# Mutating a minibinder against a Roseateles CAP domain protein

The target was a CAP domain-containing protein from Roseateles: MAGLLACGMAWAQQAPLPACQPSAEQVLQHLNALRASPRSCGGAPPLPAAGPLRWHERLADSSQRYAEELARRDLISHQGLQAATLRERLRQSGYRLRNAGENLAAGPGNLDEALAQWLLSPAHCDNLMAPEFEHAGLACVAAPGRYGHFWVLHLGRSLPD

The starting design was a 63-residue minibinder: MKLIRDLLTDEEFEELDEFMLKNLDKILKGEPYSEEDQKIYEKYKKYIKQPGKLGWGAPKENK

Modelled complex:
Amino acid sequence: MAGLLACGMAWAQQAPLPACQPSAEQVLQHLNALRASPRSCGGAPPLPAAGPLRWHERLADSSQRYAEELARRDLISHQGLQAATLRERLRQSGYRLRNAGENLAAGPGNLDEALAQWLLSPAHCDNLMAPEFEHAGLACVAAPGRYGHFWVLHLGRSLPD
Amino acid sequence: MKLIRDLLTDEEFEELDEFMLKNLDKILKGEPYSEEDQKIYEKYKKYIKQPGKLGWGAPKENK
């Protein structure tokens, strides 16, 4: 009875991508901190302080679904495949929108970096400071590839219950 | 769609990335940069202000 052992079968260590998803509480703490004081977006006159955002599970769901799609496609676009527009993405989550906003990023390794990139961009900064929004949901999806992380922020105001 | 990284040389991207990391707290708090760093922001702001050409940001959807 001669057995050959599979010597030299070394499993290449594949480091898992870090979990990048912040808690709802962390997201709200950061978003509401930057909304609490007037702020200039890209050198424009300061926007007034805005009211606090609350976490909304339907926006959390829509942001997660879209971040997963962008990660699979390895790209950033506001034009989706499963739901072509932001309006449709939110409606598919069951969010009864009155207003909506979407900020996207690829690359940032943590929440502060994603927010900083958005704050430097006037259109994204306007979304962060927009007074019409009352709800937020945010997702980060890690994926292999050149970006590593895909961030989706959905902002909204719902129709009354 | 092109990201900022695709619009810049490696040296330019590293300069912008260093600026963002150095000034992270100022960006988050909305505080002014040093005169030197304000010049760096001015050098790159045309790339970060153009909607649809960067991997940042999206149009608002109203109703």
């Amino acid at each position: 009875m001669a057995g050959l052992l599979a010597c030299g079968m070394a499993w290449a260590q594949q480091a898992p991508l870090p979990a990048c998803q912040p808690s709802a509480e962390q997201v709200l703490q950061h978003l509401n901190a930057l909304r609490a004081s007037p702020r200039s977006c890209g050198g424009a006159p300061p926007l007034p302080a805005a009211g606090p955002l609350r976490w909304h599970e339907r926006l959390a769901d829509s942001s997660q679904r879209y971040a997963e799609e962008l990660a699979r496609r390895d790209l950033i676009s506001h034009q989706g495949l499963q739901a072509a527009t932001l309006r449709e993405r939110l409606r598919q989550s069951g969010y009864r929108l009155r207003n909506a906003g979407e900020n996207l990023a690829a690359g940032p390794g943590n929440l502060d970096e994603a927010l900083a990139q958005w704050l430097l961009s006037p259109a994204h900064c306007d979304n962060l400071m927009a007074p019409e929004f009352e709800h937020a949901g945010l997702a980060c999806v890690a994926a292999p590839g050149r970006y590593g992380h895909f961030w989706v922020l959905h902002l909204g105001r719902s129709l009354p219950d | 769609m092109k990201l900022i990284r695709d619009l810049l040389t490696d040296e330019e991207f590293e300069e912008l990335d260093e600026f963002m990391l150095k000034n992270l707290d100022k960006i988050l708090k909305g505080e002014p940069y040093s005169e030197e760093d304000q010049k760096i922001y001015e050098k790159y702001k045309k790339y970060i202000k153009q909607p649809g050409k960067l991997g940042w940001g999206a149009p608002k959807e109203n109703k």

The site centered on a helical stretch of the target, from Asp112 to Leu120, flanked by loops bearing Arg39, Ile76, Arg146 and Tyr147. The binder laid its first helix along this stretch, and its Phe19, Met20, Ile27, Tyr41, Ile48 and Trp56 gathered around target Leu120. Every mutation was made in the binder. All structures and outcomes were computed, not measured.

## 1. Y41A/E61Q

With Y41A/E61Q in place, the binder was predicted to match the starting design. Alanine gave up Tyr41's contact with target Leu120, position 61 stayed unengaged, and binder Arg5 gained a hydrogen bond to the target's Arg146 backbone. The tyrosine ring seemed dispensable, and the starting sequence remained the working design.

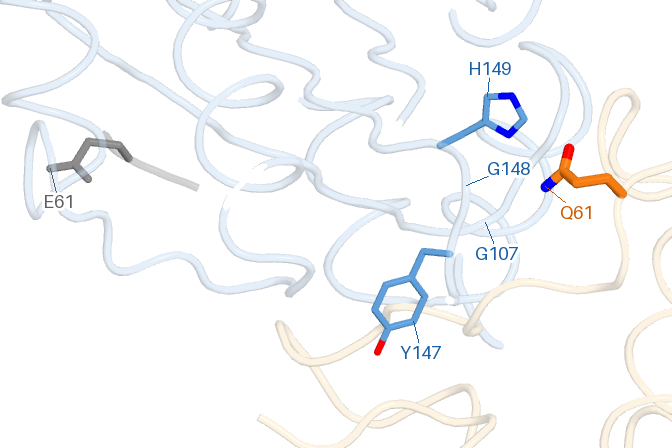
E61Q near target Gly107, Tyr147 and His149, with the old binder laid onto the new pose (old side chain gray, new orange, target blue). Only one of the repeated predictions is pictured each time, with dashes for its possible hydrogen bonds; the text counts only contacts that most of the models share.

## 2. E61V/K63F

Benchmarked against the working design, E61V/K63F ranked about equally for predicted binding. Both positions, previously almost free, now rested against target Arg87 and Leu97, and formed backbone hydrogen bonds with target Ala100 and Arg98, respectively. These peripheral contacts brought no evident benefit, and neither mutation was kept.

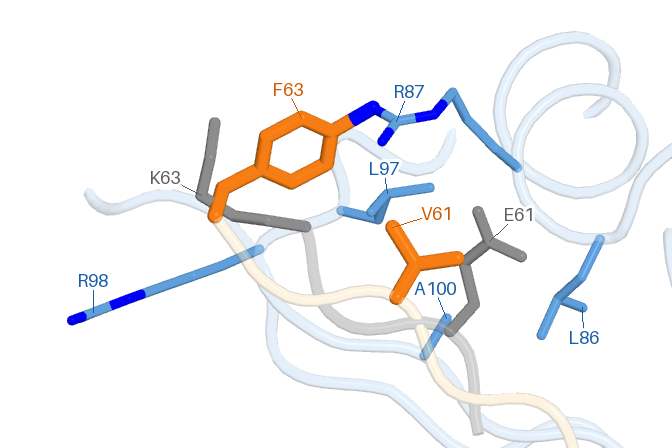
E61V/K63F beside target Arg87, Leu97, Arg98 and Ala100.

## 3. D6Q/Y41H/A58Y

In the D6Q/Y41H/A58Y variant, the binder's predicted hold on the target was far weaker. Binder Asp6 had formed a salt bridge with target Arg146, Tyr41 had touched target Leu120, and Ala58 had lacked a partner. Neutral glutamine cannot preserve a salt bridge, but the variant could not be placed reliably, leaving the cause unresolved. It was discarded.

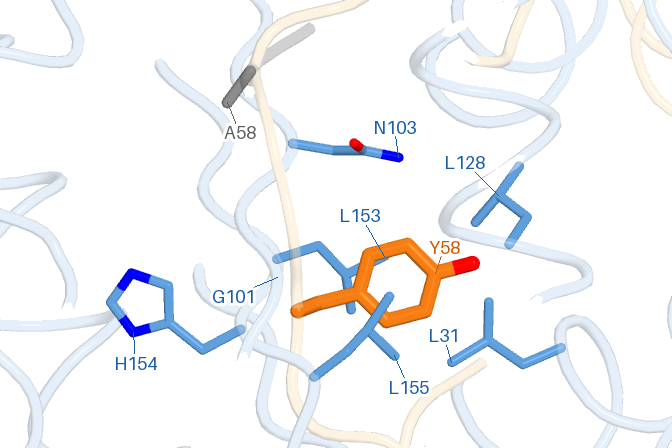
A58Y, laid onto the earlier pose, near target Asn103, Leu128 and Leu153.

## 4. L24A/Y41W/E61D

Once L24A/Y41W/E61D was introduced, the modelled interaction weakened sharply, and the variant was dropped. Alanine may have lost binder Leu24's packing against target Asp112, or tryptophan may have crowded target Leu120; binder Glu61 had held no steady contact. No dependable pose emerged to distinguish these possibilities.

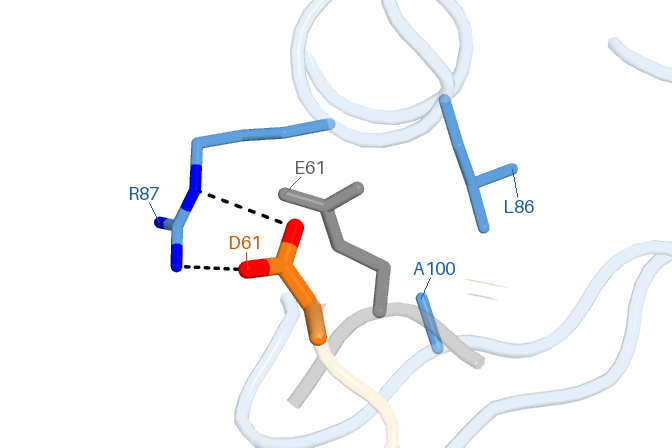
E61D with target Leu86, Arg87 and Ala100.

## 5. L28I/A58K

Once L28I/A58K was introduced, the design was predicted to bind neither more tightly nor more weakly. Ile28 lost leucine's contact with target Asp112 but retained those with Arg39, Leu115 and Ala116, suggesting that a similar aliphatic side chain could serve. The pose shifted, binder Lys58 grazed the target, and binder Gly57 gained a backbone hydrogen bond with target Ala106. The working design stood.

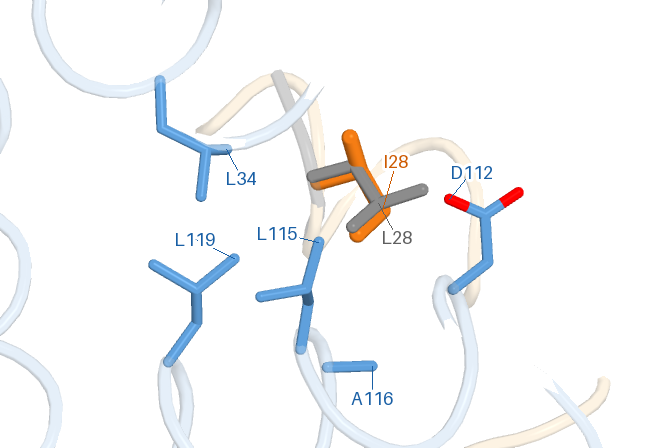
L28I among target Asp112, Leu115 and Ala116.

## 6. L24M/K60Q

With L24M/K60Q in place, the binder appeared in the model to match the working design. In a shifted pose, Met24 reached beyond target Asp112 to Glu113 and Ala116. Position 60, formerly free, hydrogen-bonded with target His78, Glu102 and Asn127. The richer contacts did not explain the tie, and neither mutation was retained.

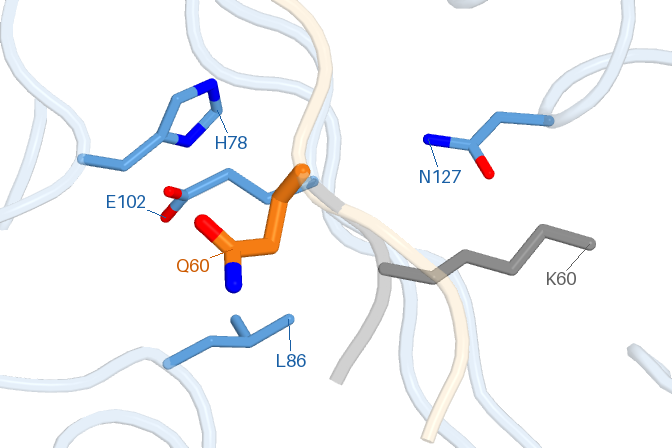
K60Q near target His78, Glu102 and Asn127, with the old binder laid onto the new pose.

## 7. L28Y/W56S/P59H

Compared with the working design, L28Y/W56S/P59H ranked lower for predicted binding and was set aside. As the pose moved, Tyr28 reached target His30 and Leu34 and hydrogen-bonded to Asp112, while binder His59 met target Leu86. Ser56, however, traded tryptophan's packing against target Gln117 and Leu120 for His124. Losing that broad ring plausibly outweighed the gains, although its effect was not isolated.

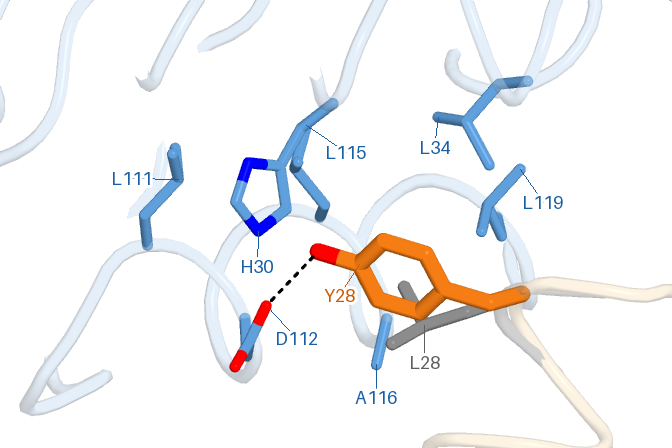
L28Y among target His30, Leu34, Asp112 and Leu115.

## 8. M20F/K49E

In the M20F/K49E variant, the binder's predicted hold was stronger. Methionine had touched only target Leu120, whereas Phe20 also covered target Glu113, Ala116 and Gln117, its flat ring apparently suiting this helix face. Glu49 settled against target Pro122, which lysine had only brushed, and binder Met1 lost its packing with target Ile76. Either mutation could have contributed, and both entered the working design.

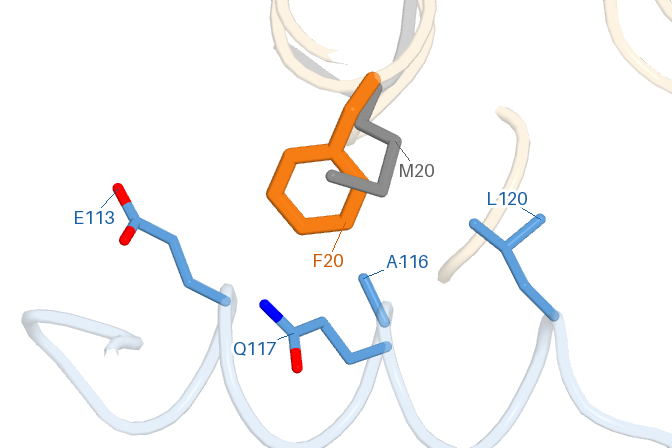
M20F against target Glu113, Ala116, Gln117 and Leu120.

## 9. F19W/K53Q/G57K

Once F19W/K53Q/G57K was introduced, the modelled interaction strengthened. Trp19 offered target Leu120 a larger ring, Gln53 gained contact with target Ile76, and Lys57 exchanged glycine's backbone hydrogen bond to target Ala106 for a salt bridge with Glu113. The pose shifted, bringing binder Pro59 against target Arg146 and Tyr147 and taking binder Tyr41 off target Leu120. Added burial and charge pairing may both have helped, and all three mutations were carried forward.

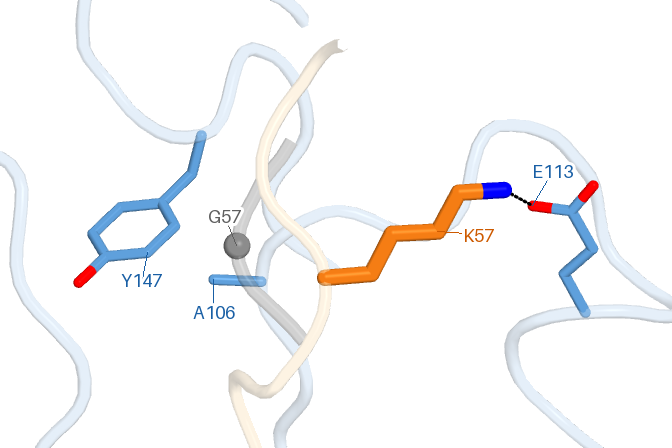
G57K near target Ala106, Glu113 and Tyr147.

## 10. F20Y/E49F/P59Y

Once F20Y/E49F/P59Y was introduced, the design became a weaker binder in the prediction and was rejected. Tyr20 preserved phenylalanine's contacts and hydrogen-bonded to the target's Glu113 backbone, while Phe49 touched target Gly42 as well as Pro122. In the altered pose, Tyr59 left target Arg146, Tyr147 and Gly148 for Leu86. That departure, or the cost of burying a hydroxyl at position 20, might have been responsible.

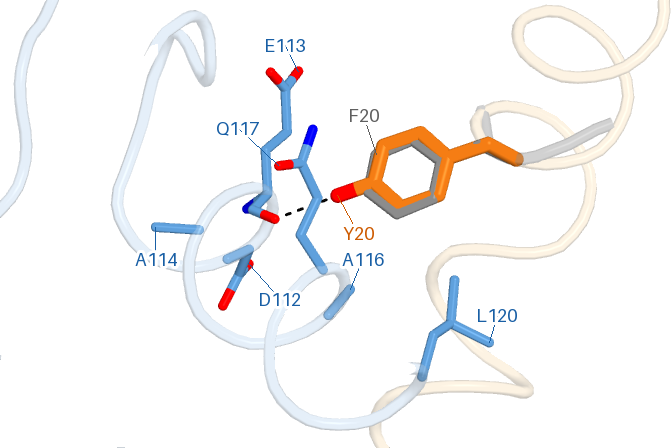
F20Y beside target Glu113, Ala116, Gln117 and Leu120.

## 11. Q50E/Q53N/K57R

With Q50E/Q53N/K57R in place, the binder was expected to equal the working design. Arg57 maintained the salt bridge with target Glu113, suggesting that either positive side chain sufficed. Position 50 lost a glancing contact with target Ser121, and position 53 left target Ile76, without evident net cost. The variant was not adopted.

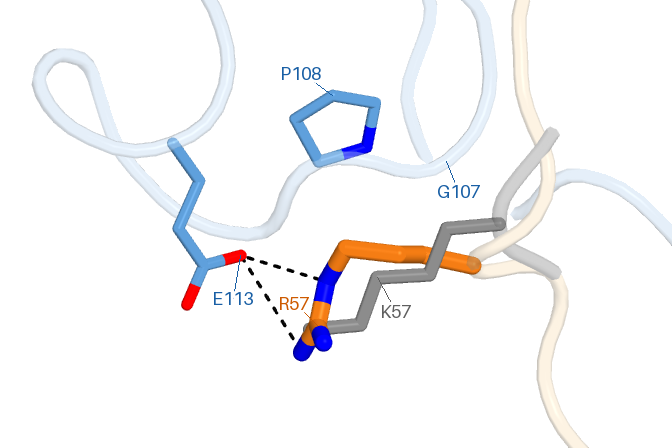
K57R near target Gly107, Pro108 and Glu113.

## 12. F20Q/L24T/Q50Y

Benchmarked against the working design, F20Q/L24T/Q50Y ranked far lower for predicted binding and was discarded. Gln20 no longer covered target Glu113 and Ala116, Thr24 retained only target Asp112, and Tyr50 found no partner. In the shifted pose, binder Leu21 met target Glu113 and binder Pro59 left target Tyr147. Placing smaller, polar residues at two central hydrophobic positions was the likeliest cause.

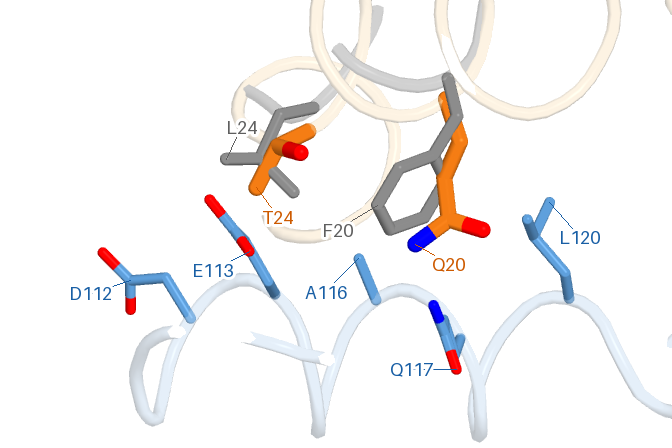
F20Q/L24T facing target Asp112, Glu113, Ala116 and Leu120.

## 13. L21R/Q53L/P59A

In the L21R/Q53L/P59A variant, the computed hold on the target was essentially unchanged. The pose moved, and Arg21 formed a salt bridge with target Glu113, which leucine had scarcely reached. Leu53 lost target Ile76, and Ala59 lost the target loop around Tyr147. Gains and losses may have cancelled, and the working design was retained.

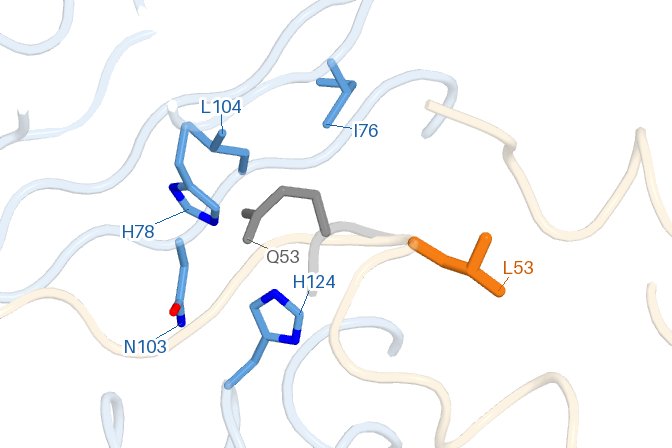
Q53L near target Ile76, His78 and Leu104.

## 14. M1E/E49H

Once M1E/E49H was introduced, the modelled interaction persisted at about the same strength. Position 1 remained marginal beside target Ile76, His49 kept target Pro122 and added Gly42, and binder Trp56 lost target Gln117. Position 49 thus seemed not to require a negative charge. Neither mutation was kept.

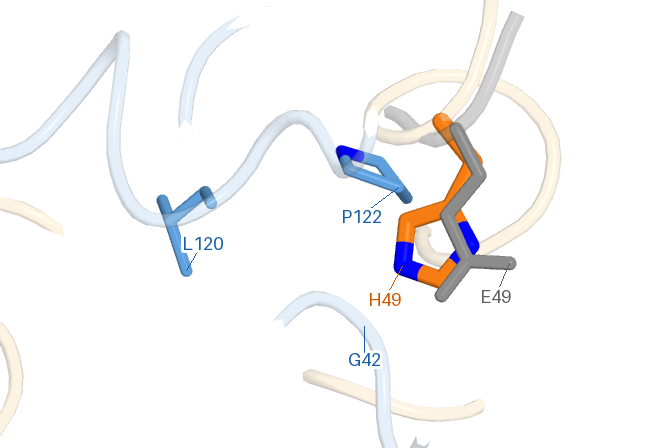
E49H beside target Gly42, Leu120 and Pro122.

## 15. D25S/K29Q/I48F

Once D25S/K29Q/I48F was introduced, the design was predicted to bind more tightly. Phe48 preserved isoleucine's contact with target Leu120 and added a hydrogen bond from its backbone to target Ser121, while binder Leu3 gained target Ile76. Position 25 stayed unengaged, and position 29 still only skimmed target Arg39. The contacts pointed toward position 48, but no variant isolated it. All three mutations joined the working design.

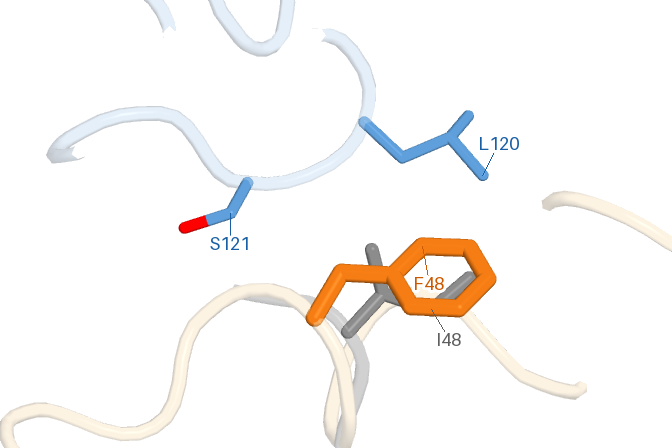
I48F beside target Leu120 and Ser121.

## 16. L7F/E14K/L54P

With L7F/E14K/L54P in place, the binder was predicted to match the working design. Positions 7 and 14 made no lasting contact before or after. Pro54 replaced faint contacts with target Leu104, Ala105 and Gln117 with a backbone hydrogen bond to His124, apparently an even exchange. The mutations were not carried forward.

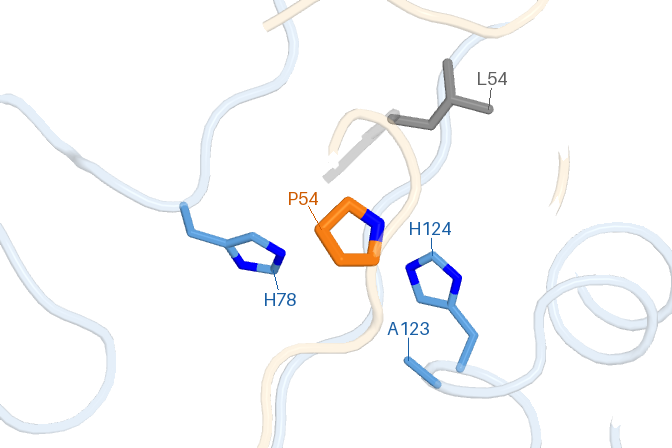
L54P near target His78, Ala123 and His124, with the old binder laid onto the new pose.

## The final design

The best design was variant 15, which carried F19W/M20F/D25S/K29Q/I48F/K49E/K53Q/G57K. It ranked far above the start for predicted binding, and its interface was modelled with confidence.

Its sequence was: MKLIRDLLTDEEFEELDEWFLKNLSKILQGEPYSEEDQKIYEKYKKYFEQPGQLGWKAPKENK

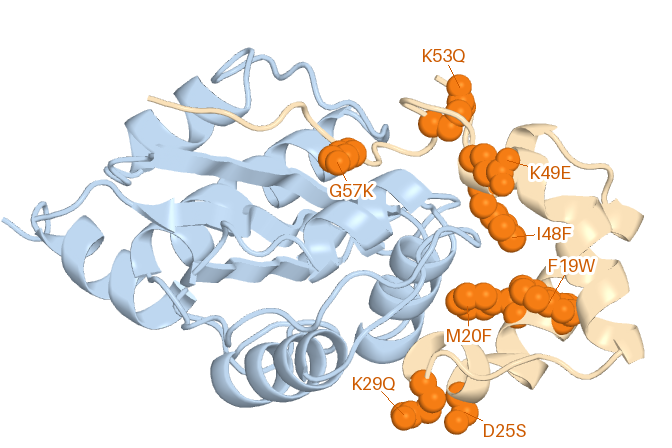
The final complex, with the target pale blue, the binder pale orange and side chains that differ from the start as orange spheres.

## What this target wants from a binder

The predictions favored broad hydrophobic coverage of the target helix. Binder Trp19, Phe20 and Phe48 surrounded target Leu120 with aromatic rings, and binder Trp56 covered target Gln117. The binder's aliphatic Leu24, Ile27 and Leu28 extended this surface over target Ala116 and Asp112, with the backbones of the latter two hydrogen-bonding to target Arg39. Methionine at 24 and isoleucine at 28 were tolerated.

At the rim, the favored design paired binder Asp6 with target Arg146 and Tyr147, binder Leu3 with target Ile76 and Tyr147, and binder Glu49 with target Pro122. Lysine or arginine suited position 57, although its salt bridge was not among the final contacts.

The predictions disfavored variants with small or polar replacements at binder positions 20, 24 and 56, though these always came with other mutations. The same caution applies to glutamine at 6, tyrosine at 28, and histidine or tryptophan at 41. Extra contacts from binder positions 60 to 63 brought no predicted gain, whereas every improvement included a larger aromatic side chain beside target Leu120.